The surface covered by this nanobody was a patch of β-strands and adjoining loops on a hypervirulence associated TUDOR domain-containing protein from Gammaproteobacteria. It mixed small and aliphatic side chains with several glutamates and a lysine.

Target sequence: MRDRVRLNPGEELKLEGSRTKGPLGETEIDTYSVINKAGEVVGSVVHSDHTAIKGFKRTQTLVQKDAEGSVLVDKRW

Starting nanobody: QVQLVESGGGLVQAGGTLKLSCAASGSTFIFDTVAWYRQAPGKQRELVASIIDFAITAYADSVKGRFTISKDNAENTLYLRMNSLKPEDTAVYYCKATERSDGTDAPYWGQGTQVTVSS

Numbering is sequential along each chain and follows no antibody scheme. All structures and outcomes described here were computed, and none was measured.

At the start, binder D32 in CDR1 and D53 in CDR2 formed salt bridges with target K65, while binder I52 and I56 lay against the strands. Binder Y37, L47 and S50 met the target loop at A67 and E68. Target E40 paired with framework K64 but also lay near the like charge of framework D61.

The first mutant was F54Y/I56L/T104I. Binder I56 had rested on target E16, T31, S33 and S44, whereas F54 in CDR2 and T104 in CDR3 had no lasting contacts. Against the starting design, these substitutions were predicted to leave a poorer binder, and they were dropped. No reliable binding geometry emerged, so the loss could not be traced to any one of them.

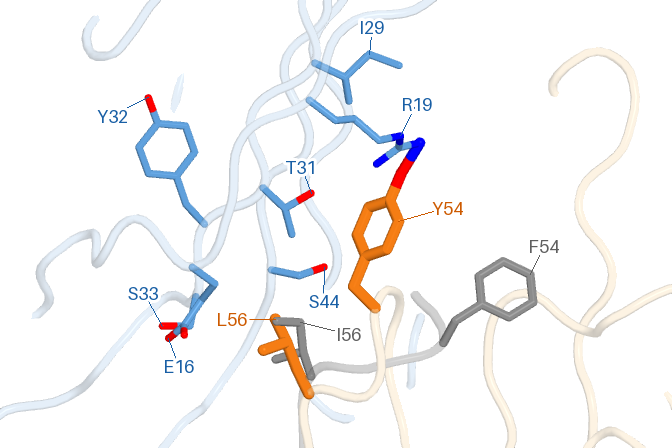
I56L and F54Y near target E16, T31, S33 and S44, with old side chains in gray, new ones in orange and target residues in blue. Dashes in these pictures mark polar contacts in a single prediction; the text counts only contacts that most of the models share.

F54Y/A55D added a hydroxyl and a carboxylate at neighboring CDR2 positions, neither of which had steadily touched the target. The modeled hold on the target became looser, and the starting design stood. The mutant could not be placed with confidence, and the old contacts offered no explanation.

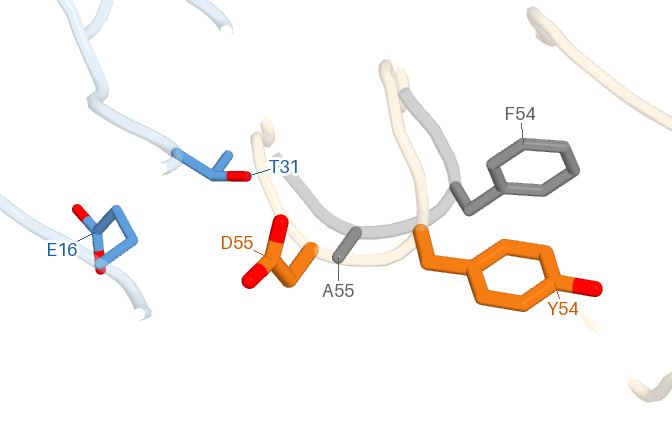
F54Y and A55D overlaid on the earlier pose, with target E16 and T31.

I52L/F54Y paired the same tyrosine with a substitution at binder I52, which had packed against target G43, K65 and A67. When the pair was modeled, the complex was stabilized, and this became the best design so far. L52 lay on target G43, S44 and A67, while Y54 found no steady partner. Leucine branches farther from the backbone than isoleucine, which may have suited these small residues.

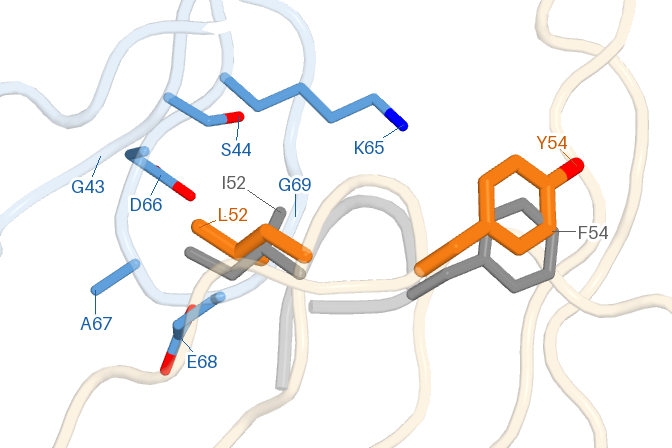
I52L and F54Y with target G43, S44, K65 and A67.

A55D was then made alone, at a binder position that had no persistent contact. Against the best design so far, it was predicted to give a better binder and was kept. D55 itself remained unengaged, but binder Y54 gained contact with target E16 and G17, and binder T33 with target K65, while binder I56 left target T31 and S44. The benefit was probably indirect, through a resettling of the loop. This design differed from the second mutant only by I52L, which pointed to the value of the leucine.

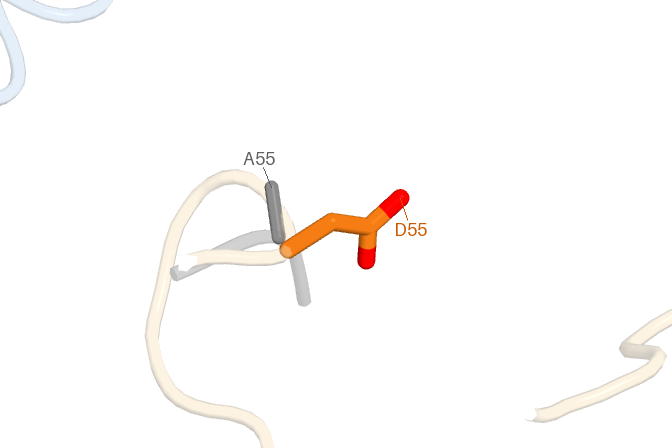
A55D, with no target residue near enough to be drawn.

T33N/L52Y/Y54F altered both CDR1 and CDR2. Binder T33 had touched target K65, L52 had covered target G43, S44 and A67, and Y54 had lain on target E16, G17 and T31. The predicted hold was far looser, with no dependable pose. A tyrosine at position 52 may have been too bulky, although the other substitutions could have contributed.

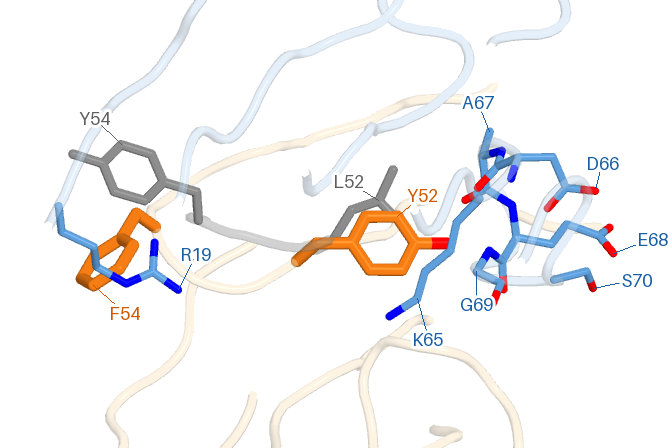
Y54F and L52Y overlaid on the earlier pose, with target R19 and K65 through S70.

L52M/D53T replaced the leucine over target G43, S44 and A67 together with binder D53, which had hydrogen-bonded to target S44, packed on V46 and paired with K65. In the model the complex was strongly destabilized, and its arrangement became uncertain. Threonine cannot form a salt bridge, a plausible cause that could not be separated from the effect of the flexible methionine.

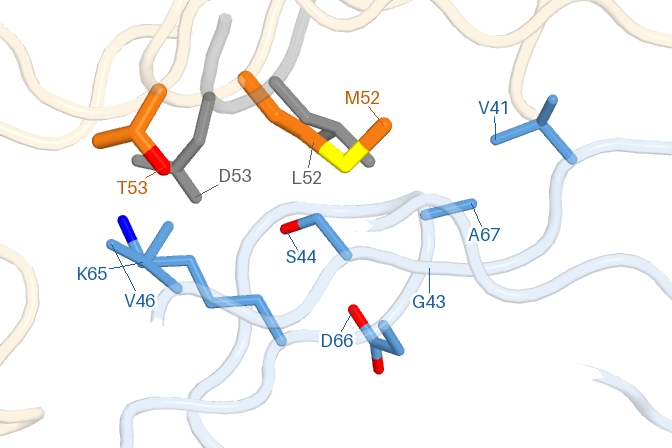
L52M and D53T with target G43, S44, V46, K65 and A67.

L52I/D53N changed the same residues facing target S44 and K65, restoring isoleucine and turning the carboxylate into an amide. It was predicted to leave a much poorer binder, for which no contacts could be trusted. Asparagine keeps the size of aspartate without its charge, so the lost ion pair was suspect. However, isoleucine had already fared worse than leucine in this setting.

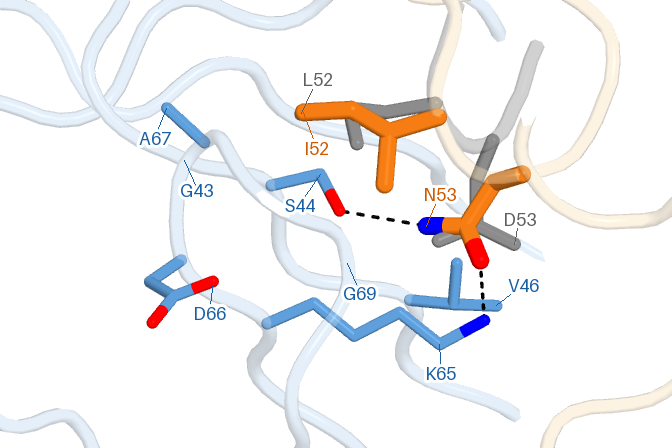
L52I and D53N with target G43, S44, V46, K65 and A67.

S50E/D53V/I56T spanned CDR2. Binder S50 had hydrogen-bonded to the backbone of target A67, D53 had engaged target S44, V46 and K65, and I56 had touched target E16 and S33. The computed hold loosened greatly, and no clear pose was found. Valine offers neither charge nor side-chain hydrogen bonds, and a glutamate near the acidic target loop may have added repulsion.

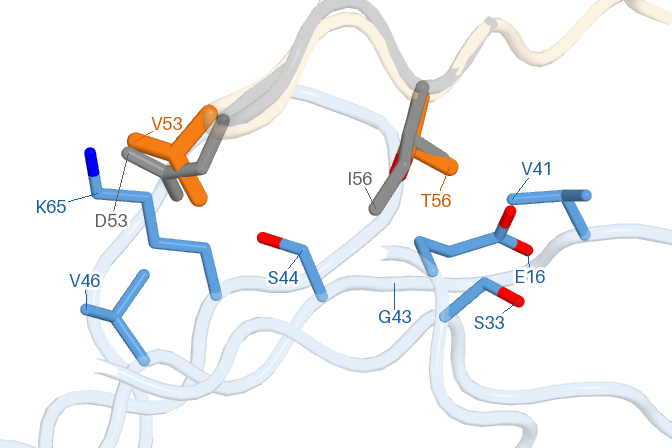
D53V and I56T overlaid on the earlier pose, with target E16, S33, S44, V46 and K65.

L52F/D53S/Y54W rewrote consecutive binder residues whose contacts ran from target A67 across S44 and K65 to E16 and G17. When it was modeled, the complex was severely destabilized and had no well-defined geometry. The larger rings may have crowded the surface, while serine could not supply the charge of aspartate.

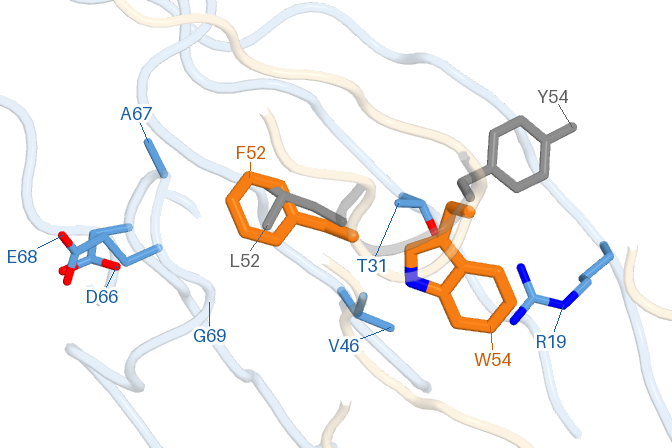
Y54W and L52F overlaid on the earlier pose, with target R19, T31, V46 and A67.

L52V shortened only the binder side chain lying on target G43, S44 and A67. Against the best design so far, it was predicted to make a far poorer binder, which could not be positioned reliably. Here position 52 alone was responsible. Valine, like isoleucine, branches at the β-carbon, suggesting that the site favored the reach and shape of leucine over hydrophobicity as such.

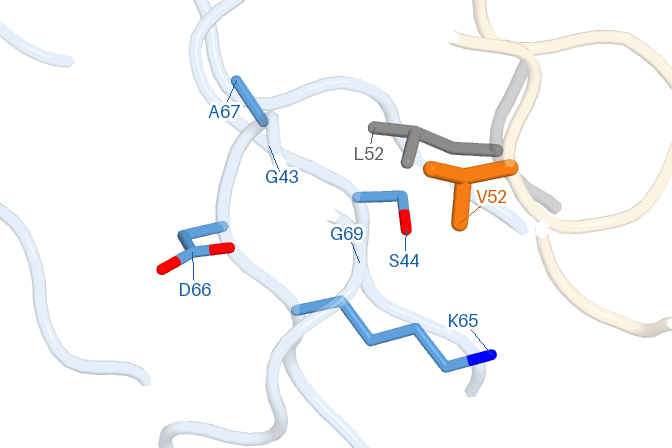
L52V overlaid on the earlier pose, with target G43, S44, K65 and A67.

T33D/D53W replaced binder residues that both touched target K65, in effect moving a carboxylate from CDR2 to CDR1. The expected hold was much looser, and the binding mode was unresolved. An acid at position 33 apparently could not make up for a bulky indole at 53, and it may have carried a cost of its own.

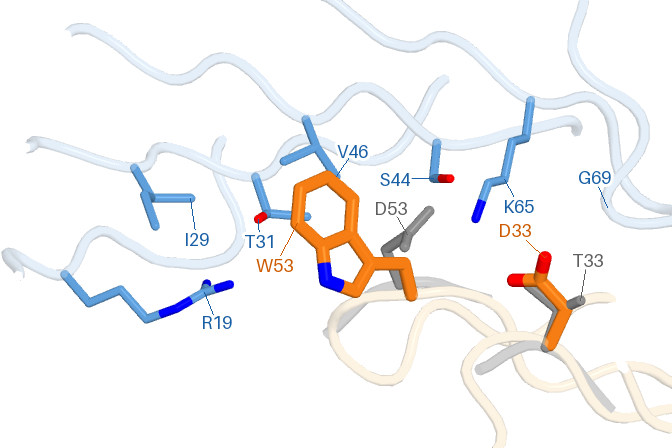
D53W and T33D overlaid on the earlier pose, with target S44, V46, K65 and G69.

Y54N exchanged the binder ring resting on target E16, G17 and T31 for a small amide. The modeled complex was greatly destabilized. The nanobody shifted on the target, and N54 made no lasting contact. A broad ring can lie flat where glycine leaves a strand exposed, and asparagine probably offered too little surface to do the same.

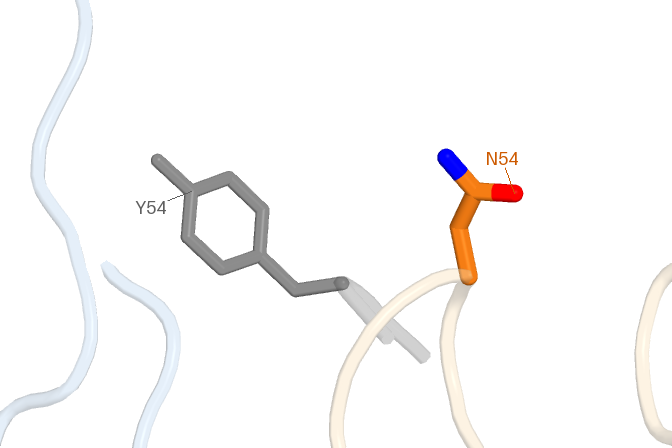
Y54N with the old binder overlaid on the new pose and no target residue near enough to be drawn.

D53F/Y54F/A58K removed the binder carboxylate facing target K65, took the hydroxyl from the ring on target E16 and G17, and lengthened the alanine beside target V41. The prediction was a much poorer binder with no credible placement. Loss of the salt bridge or a long, charged lysine against valine could each have been responsible.

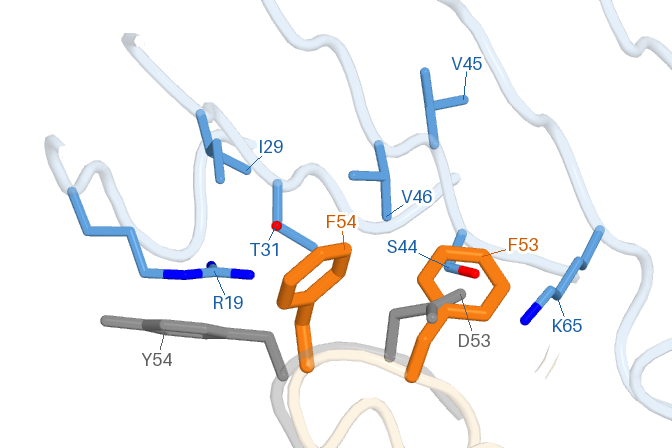
D53F and Y54F overlaid on the earlier pose, with target T31, S44, V46 and K65.

D53Y/A58V again changed the binder aspartate at target S44, V46 and K65 and the alanine at target V41. The predicted hold was far looser, and no new contacts could be assigned. Valine was a modest change at position 58, so suspicion fell mainly on the neutral ring at 53.

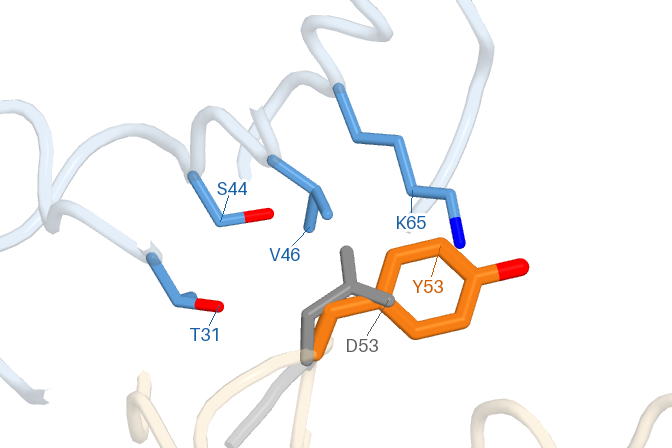
D53Y overlaid on the earlier pose, with target T31, S44, V46 and K65.

I56L/T104I revisited part of the first mutant. Binder I56 now touched target E16 and S33, and T104 still had no steady partner. When the pair was modeled, the complex was stabilized, and both substitutions were carried forward. L56 kept those contacts and reached target V41, while I104 stayed unengaged. Binder Y54 gained a hydrogen bond to the backbone of target E16, binder D53 packed against target S44, and R100 in CDR3 met target V71. Leucine seemed the likelier contributor, though it was not tested alone. The contrast with the first mutant suggested a dependence on the surrounding loop, which now held L52 and D55.

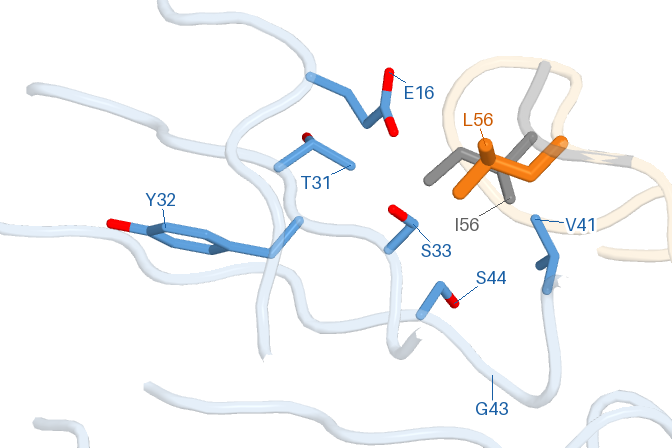
I56L with target E16, T31, S33, V41 and S44.

D53V/Y54H replaced the binder aspartate engaging target S44, V46 and K65 and the tyrosine on target E16, G17 and T31. Against the best design so far, it was predicted to leave a far poorer binder of uncertain orientation. Valine could not pair with the lysine, and the smaller histidine probably could not reproduce both the packing and the hydrogen bond of tyrosine.

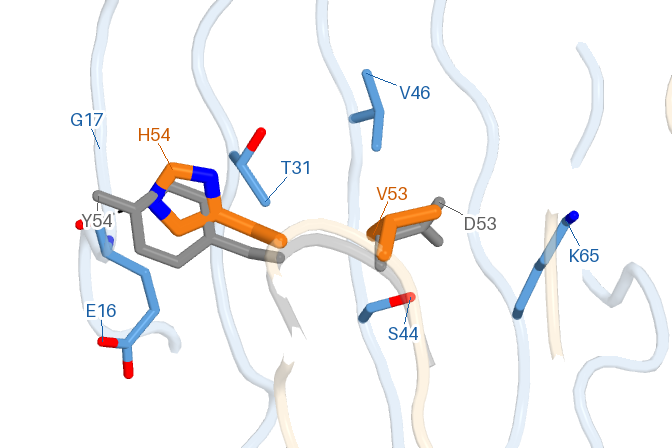
D53V and Y54H with target E16, G17, T31, S44, V46 and K65.

A58P/T98S/P107S involved binder A58, which by now only grazed target V41 and A67, and two CDR3 residues without steady contacts. The computed hold became tighter, making this the best design so far. P58 settled against target V41 and A67, the serines found no partners, and binder D53 lost its packing on target S44 but kept the hydrogen bond. The compact proline ring may have filled a small gap, although indirect effects from CDR3 could not be excluded.

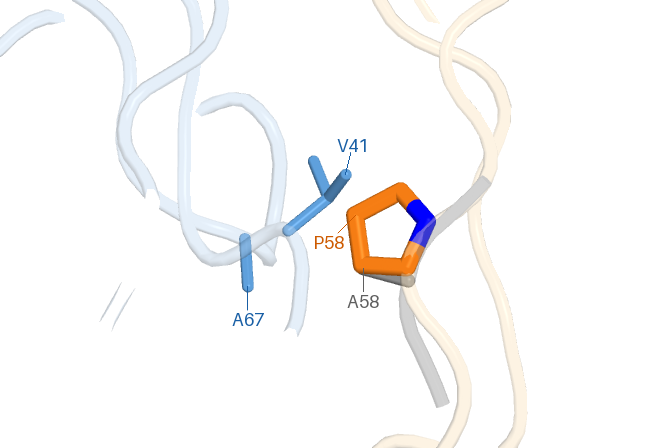
A58P with target V41 and A67.

D32G/L56V removed the CDR1 carboxylate paired with target K65 and shortened the leucine on target E16, S33 and V41. In the model the complex was strongly destabilized, and no trustworthy pose remained. A lost salt bridge, a more flexible loop and the shorter reach of valine were all possible causes.

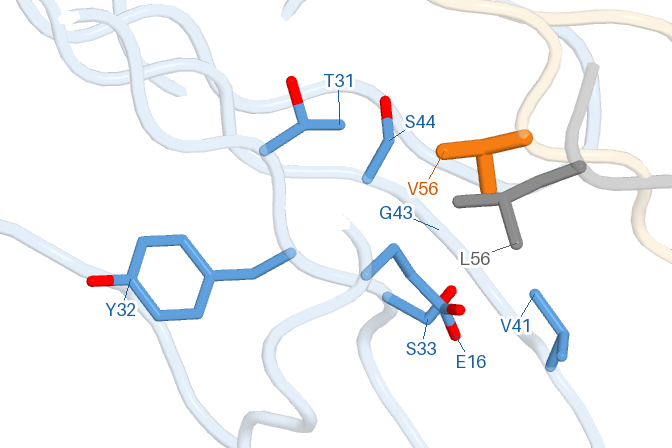
L56V with target E16, S33, V41 and S44.

The best design overall was therefore the one that had accumulated I52L/F54Y/A55D/I56L/A58P/T98S/T104I/P107S, and it was predicted to bind far better than the starting nanobody.

Final sequence: QVQLVESGGGLVQAGGTLKLSCAASGSTFIFDTVAWYRQAPGKQRELVASILDYDLTPYADSVKGRFTISKDNAENTLYLRMNSLKPEDTAVYYCKASERSDGIDASYWGQGTQVTVSS

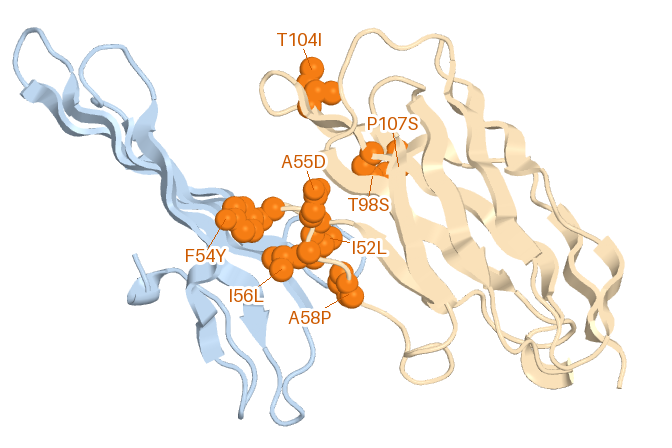
The whole final complex, with the target in pale blue, the binder in pale orange and side chains that differ from the start as orange spheres.

The predictions favored a binder that met target K65 with acids and covered the surrounding surface with closely fitted side chains, mostly from CDR2. Binder D32 and D53 supplied the charge, with T33 packed alongside. Every mutant lacking either aspartate fared far worse, although each also carried other substitutions. The clearest preferences were for leucine at binder position 52, over target G43, S44 and A67, and for tyrosine at 54, over target E16, G17 and T31. Leucine at 56 and proline at 58, both against target V41, were favored as parts of combined changes, and aspartate at 55 helped without a steady contact.

Around this center, binder Y37, L47 and S50 held the target loop at A67 and E68, binder K64 paired with target E40, and binder R100 lay on target V63 and V71 while pairing with D74. None of these was tested singly. The predictions argued against β-branched residues at binder position 52 and a small amide at 54 and, less directly, against aromatic rings at 52, shorter side chains at 56 and any loss of the carboxylates facing target K65.